How does a binder cover an oily patch that has polar groups right beside it? This site, on a DUF2249 domain-containing protein from Gammaproteobacteria, is mostly helical and presents leucine, isoleucine, proline and tryptophan alongside glutamine, glutamate and histidine. Burying nonpolar surface is generally favorable, but a polar group taken out of water needs a new partner.

The target sequence is: MGEVLLDVSALEAPEPLQRAIEAALALREGQYLRMHHRMRPVHLYPWLASEGFASDTRRHGEDCEVFIWRQDDTPAQRAAEAAASALPHWRE

The starting design, an 87-residue helical minibinder, is: SEEEIRFKVKVGYKVAMIEARAGIEELLEKGADEEEIERLKEEGIRRFRRKFAKKKNPKYREFAEEAIEKFRKSFKELYEELKRAHR

In silico complex, binder last:
């Protein structure tokens, strides 16, 4: 399985950002990161794009679920999008 | 291990640069002066240094200070880049 789980919902800033970056950099071929977060990590998105990662942010109750994978890793993208499709899009 | 320490400091540096970009963009939007930009830089350095200040292995502080030197240069370059784009 290519899913890497990370729950940062109990952490205070800037710890979620640090943990997300650590996990993203550790992704191997075929893996995607599934991150549970209390809010959208708005400062992470530009960094992800600049470093060659793609993401999909979904709603999970009152929290969000952020899926992250290496942009050109097609197996990881397919797996991440399949998992994300079970969740509604984040409203804003 | 020394390699683990380097990785942790490297990630901390990346976080500091993300925070720097966001802060510079906010200050430029508000028309802040150079003194406010300098304060942002020094505050970022203080937060970064504090992150590793109490680690048992002294290599954390050693590598953090090396990263701070790199941060000072990169902050200046980033500020000049963003200021140019803001005009």
């Amino acid at each position: 399985m290519g899913e890497v789980l990370l729950d940062v919902s109990a952490l205070e800033a800037p710890e979620p950002l640090q943990r997300a970056i650590e996990a993203a950099l550790a992704l191997r071929e075929g893996q995607y990161l599934r991150m549970h977060h209390r809010m959208r990590p708005v400062h992470l998105y530009p960094w992800l794009a600049s470093e060659g990662f793609a993401s999909d942010t979904r709603r999970h109750g009152e929290d969000c679920e952020v899926f992250i994978w290496r942009q050109d890793d097609t197996p990881a993208q397919r797996a991440a999008e399949a998992a994300a499709s079970a969740l509604p899009h984040w409203r804003e | 291990s020394e390699e683990e320490i380097r990785f942790k400091v490297k990630v901390g540096y990346k976080v500091a640069m993300i925070e720097a970009r966001a802060g510079i963009e906010e200050l430029l939007e508000k028309g802040a002066d150079e003194e406010e930009i300098e304060r942002l830089k020094e505050e970022g350095i203080r937060r970064f240094r504090r992150k590793f200040a109490k680690k048992k292995n002294p290599k954390y502080r050693e590598f953090a200070e090396e990263a701070i030197e790199k941060f000072r240069k990169s902050f200046k370059e980033l500020y000049e880049e963003l200021k140019r784009a803001h005009r």

All structures and effects on binding here are computational predictions, not measurements. Each variant is made from, and compared with, the best design so far, called the parent.

At the start, the binder meets the target mainly through helix 1. Binder F7 rests on target E22 and L25, binder V11 on target Q18, I21 and E22, and binder V15 on target L17 and Q18. Further along, binder K14 lies against target W47, binder I18 against target L17, H43 and W47, and binder A22 against target H43. The polar links are a salt bridge from binder K8 to target E22 and a hydrogen bond from binder K51, in helix 2, to target Q18.

The first variant, V11N+K51T, is predicted to destabilize the complex greatly. Asparagine puts an amide where valine covers target I21, and threonine is probably too short to keep lysine's hydrogen bond to target Q18. The variant cannot be placed reliably on the target, and either substitution could be responsible.

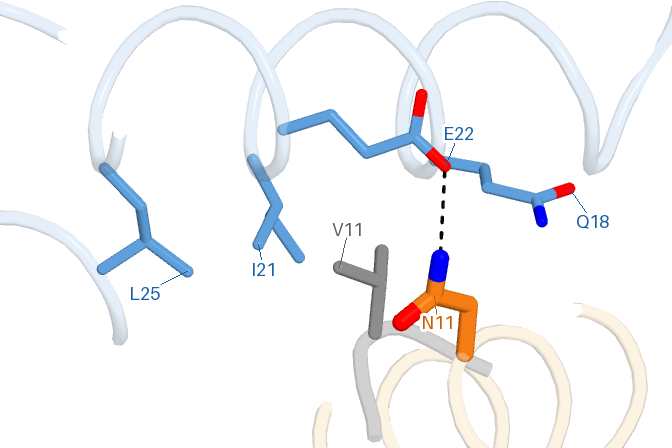
V11N is shown near target Q18, I21, E22 and L25, with the old side chain in gray, the new one in orange and target residues in blue. These views use one predicted model apiece and draw its polar contacts as dashes; the text follows the consensus of the predictions, so the two can differ.

V11I is predicted to destabilize the complex. Isoleucine keeps valine's nonpolar, branched character and adds just one carbon, yet the binding geometry becomes uncertain. This suggests that the space against target Q18, I21 and E22 has little room to spare.

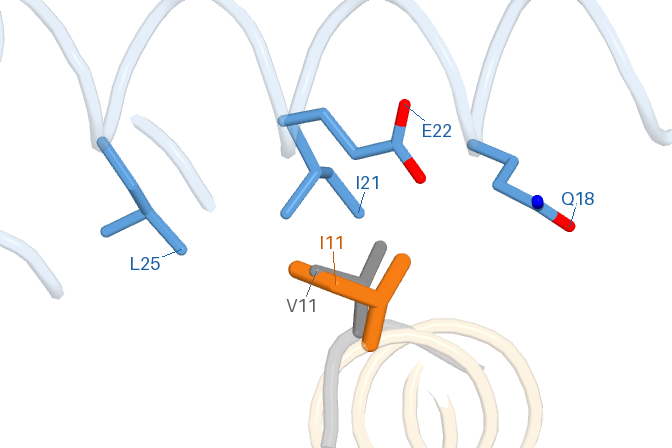
V11I is shown with target Q18, I21, E22 and L25.

With K30E, predicted stability is essentially unchanged. Neither lysine nor glutamate at this helix 1 position keeps contact with the target, which may be why reversing the charge matters so little. The substitution is not kept.

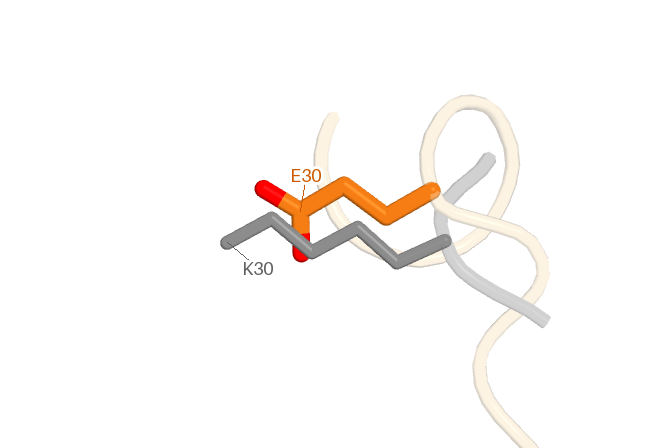
K30E is shown, with no target residue close enough to draw.

F7I+I18F is predicted to destabilize the complex severely. It shrinks the side chain lying on target E22 and L25 while introducing a bulky ring beside target L17, H43 and W47. Lost coverage and crowding are both plausible, but no dependable arrangement emerges and their effects cannot be separated.

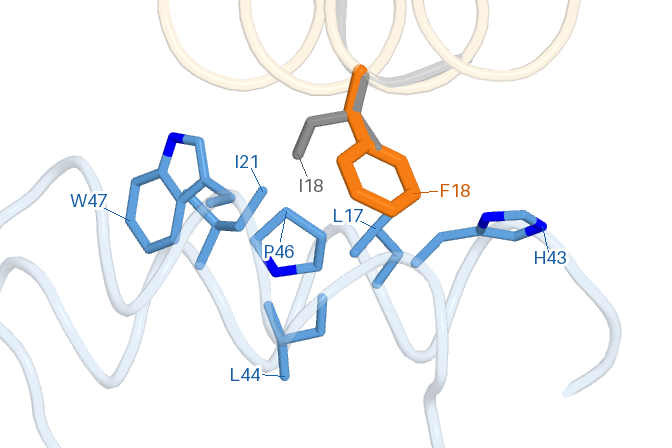
I18F is laid onto the parent's pose, among target L17, I21, H43, L44, P46 and W47.

E69K is predicted neither to stabilize nor to destabilize the complex. This charge reversal lies in helix 3, where neither side chain engages the target, and the parent stays as it is.

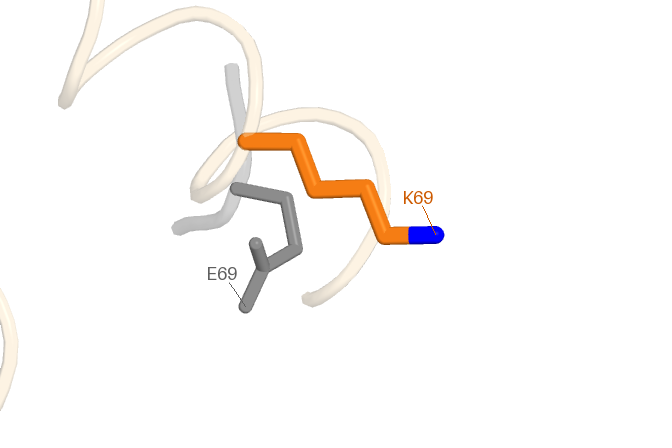
E69K is shown, with no target residue in drawing range.

S74A leaves the modelled complex about as stable as before. Removing this helix 3 hydroxyl affects no direct contact. Elsewhere, binder K14 now touches target I21, but without evident benefit, and the substitution is set aside.

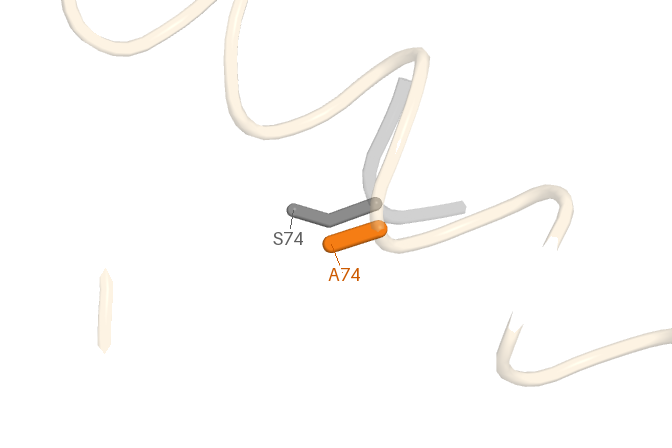
S74A is shown, with no target residue near enough to include.

For V11S+V15I, the prediction is a large destabilization. Serine offers less nonpolar surface than valine to target I21, while isoleucine adds bulk where binder V15 meets target L17 and Q18. Either could spoil the fit, and the variant's position is too uncertain to reveal new contacts.

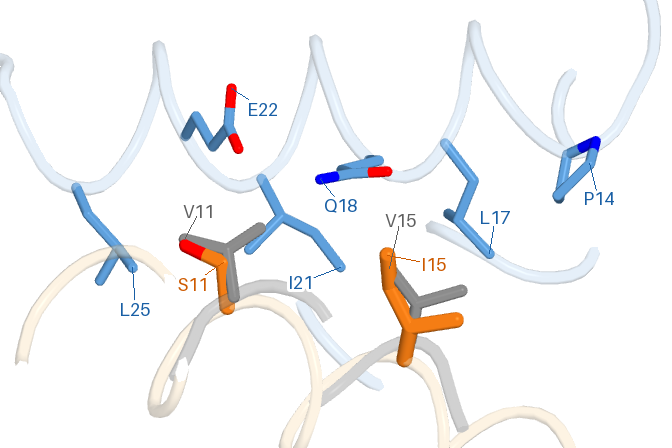
V11S+V15I is shown with target P14, L17, Q18, I21, E22 and L25.

A67K is predicted to stabilize the complex, and this variant becomes the parent. Position 67, in helix 3, has no lasting contact with the target as either alanine or lysine. Elsewhere, a backbone hydrogen bond appears between binder K8 and target Q18. An indirect adjustment of helix 1 is possible, but the contacts do not show how the lysine would cause it.

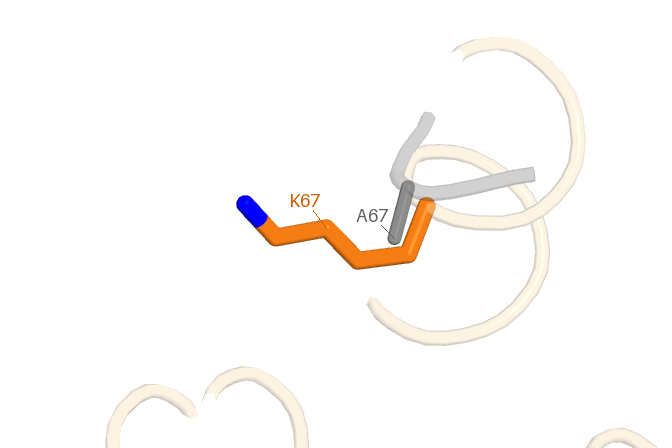
A67K is shown, with no target residue close enough to appear.

F7R is predicted to destabilize the complex sharply. Phenylalanine lies against target E22 and L25, whereas arginine makes no persistent contact at all, even though it could in principle pair with the glutamate. The position seems to need a nonpolar face over the leucine and the carbon portion of the glutamate. A nearby opposite charge does not guarantee a salt bridge.

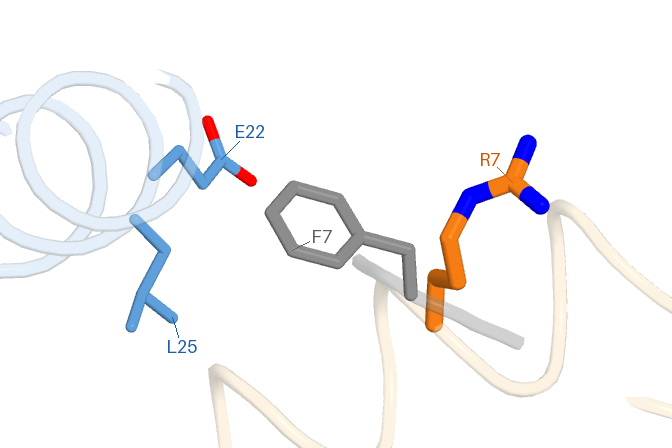
F7R is shown with target E22 and L25.

K14A+E25L is predicted to stabilize the complex, so both substitutions join A67K in the parent. Binder A14 keeps the lysine's contact with target W47 and also meets target I21. Binder position 25, further along helix 1, stays off the target before and after.

The surrounding interface changes too. Binder K10 gains contact with target L25, binder I18 with target I21, and binder R21 with target P46. Meanwhile, target Q18 loses its hydrogen bonds with binder K8 and K51 and its contact with binder V11. One reading is that a small, helix-favoring alanine lets the helix settle onto the nonpolar patch at the expense of polar links. Neither substitution is tested alone, however, so the credit belongs to the pair.

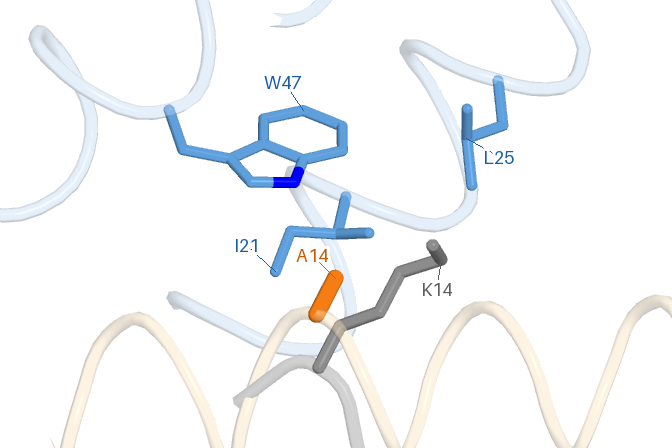
K14A is shown with target I21, L25 and W47.

K10L+V11Y is predicted to destabilize the complex heavily. In the parent, binder K10 leans on target L25 and binder V11 on target I21 and E22. Leucine seems chemically reasonable beside another leucine, while tyrosine is much larger than valine. With no trustworthy placement, this variant alone cannot assign the blame.

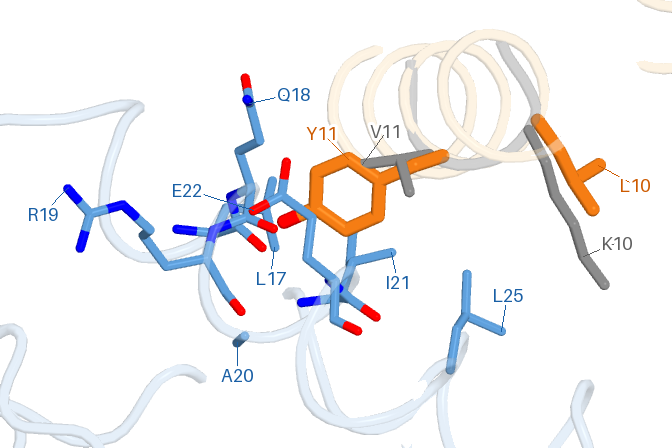
K10L+V11Y is laid onto the parent's pose, near target residues including Q18, I21, E22 and L25.

E62K has no appreciable effect on predicted stability and is not carried forward. As with binder position 69, this helix 3 site makes no sustained contact with the target, whichever charge it bears.

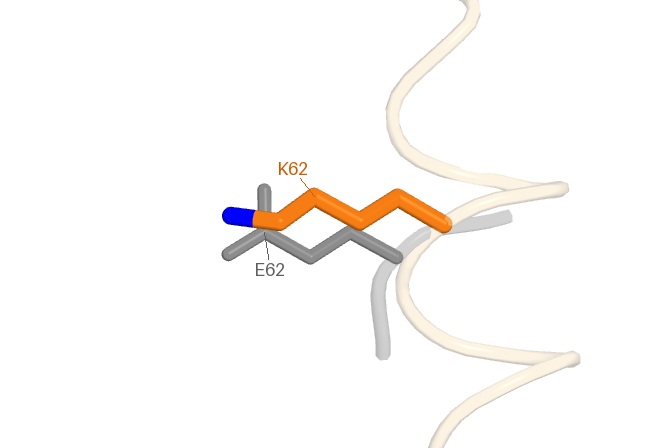
E62K is shown, with no target residue near enough to draw.

V11Y on its own is predicted to destabilize the complex greatly. Valine's fit against target I21 and E22 gives way to an ill-defined binding mode, probably because the ring cannot be accommodated. Tyrosine is thus enough to produce a loss like that of K10L+V11Y, and the effect of K10L remains unknown.

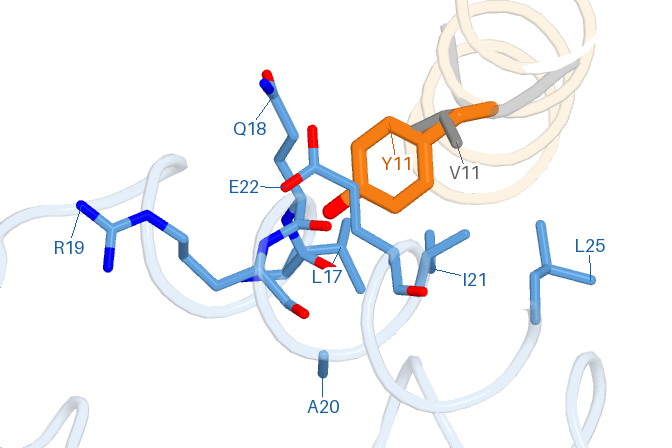
V11Y is overlaid on the parent's pose, beside target L17 through E22 and L25.

F7Y is predicted to destabilize the complex. Tyrosine keeps the contact with target L25, but its relationship with target E22 changes from packing to a hydrogen bond with the backbone. That bond may not repay the cost of stripping water from the hydroxyl or shifting the ring. An added hydrogen bond is not automatically a gain.

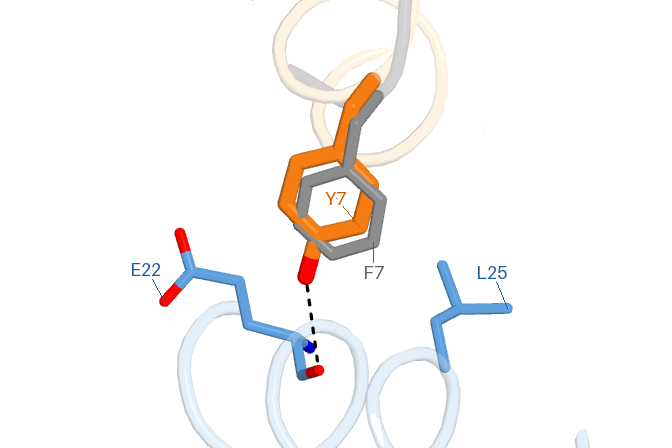
F7Y is shown with target E22 and L25.

With V11H, a large destabilization is predicted. Histidine brings a polar ring to the spot where valine meets target I21 and E22, and the binder no longer adopts a well-defined position. Together with the other substitutions here, this points to a need for a side chain that is both small and nonpolar.

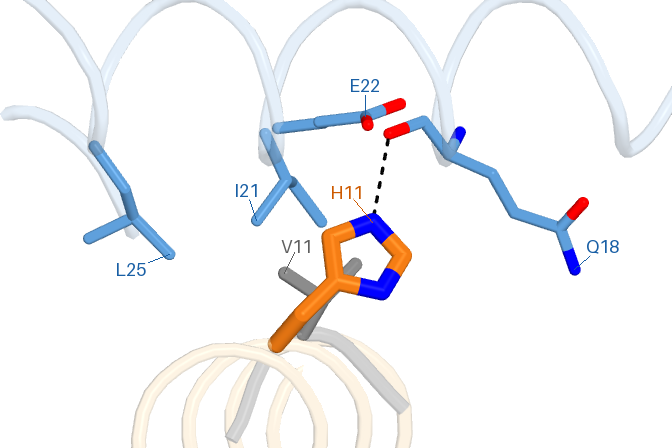
V11H is shown with target Q18, I21, E22 and L25.

I18L is predicted to destabilize the complex strongly. Leucine still touches target L17 and W47 but loses isoleucine's contacts with target I21 and H43. Because the two side chains are isomers, shape is the likely cause: isoleucine branches at the beta carbon, next to the backbone, and leucine one carbon further out.

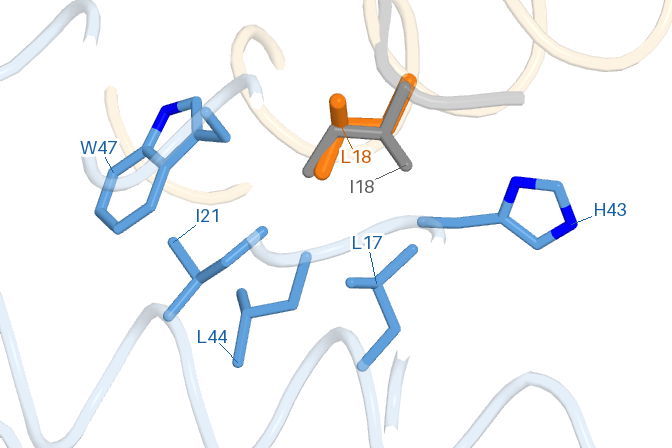
I18L is shown among target L17, I21, H43, L44 and W47.

For I18M, the modelled complex is again greatly destabilized. Methionine retains target L17, I21 and W47 and reaches target L44, but gives up target H43. A long, flexible chain apparently cannot replace compact bulk near the backbone, even when it finds a new neighbor.

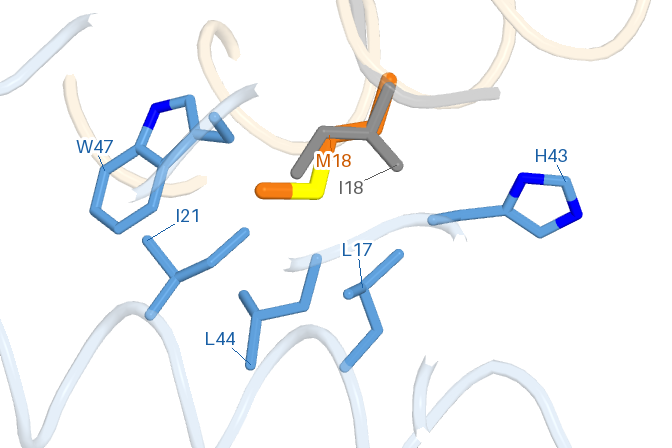
I18M is shown among target L17, I21, H43, L44 and W47.

I18V is predicted to stabilize the complex and is carried forward. Valine keeps the contacts with target L17, H43 and W47, although target I21 is no longer touched by either this residue or binder V11. The contacts alone do not explain the gain. Valine may preserve a useful beta branch while easing crowding, an interpretation that also fits leucine, methionine and the paired phenylalanine substitution.

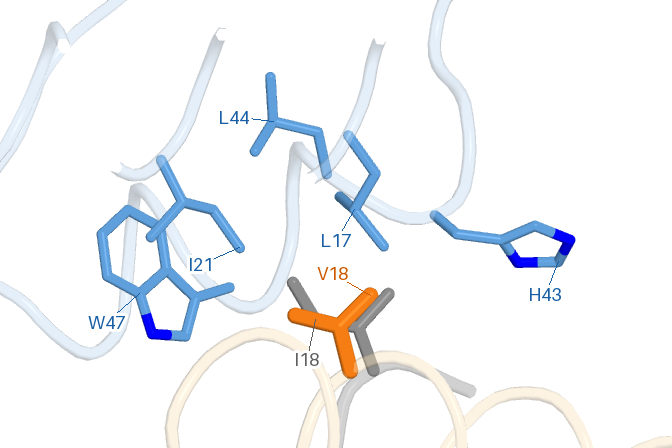
I18V is shown among target L17, I21, H43, L44 and W47.

The best design overall carries K14A+I18V+E25L+A67K. It is predicted to form a far more stable complex than the starting design, and its interface is modelled with confidence.

Its sequence is: SEEEIRFKVKVGYAVAMVEARAGILELLEKGADEEEIERLKEEGIRRFRRKFAKKKNPKYREFAEEKIEKFRKSFKELYEELKRAHR

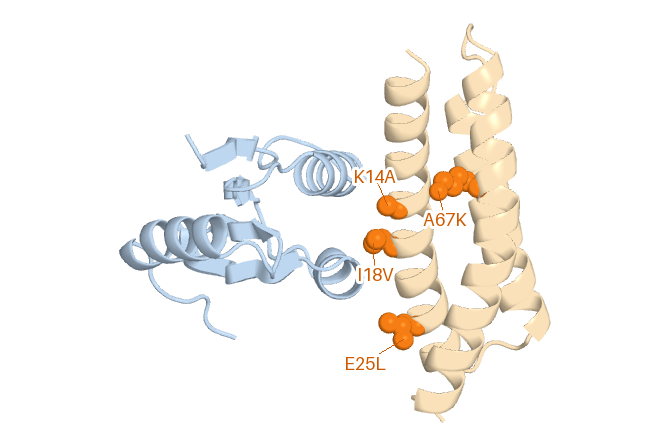
The whole final complex is shown with the target in pale blue, the binder in pale orange and the side chains that differ from the start as orange spheres.

For this target, the predictions favor a single helical face with compact, nonpolar side chains at its center. Binder position 18 does best with beta-branched valine against target L17, H43 and W47, and binder position 11 with valine beside target E22. At binder position 7, phenylalanine is preferred over target E22 and L25. Alanine at binder position 14, against target I21 and W47, is favored in combination with E25L, while A67K helps for reasons the contacts leave open. Binder K10, V15, R21 and A22 complete the interface on target L25, Q18, P46 and H43 respectively, though none is varied alone.

The predictions argue against larger or polar side chains at binder position 11, longer or differently branched ones at position 18, and a charge or hydroxyl at position 7. The charge reversals tried away from the interface make little difference. What they favor is a close nonpolar fit along helix 1, even when some hydrogen bonds are given up.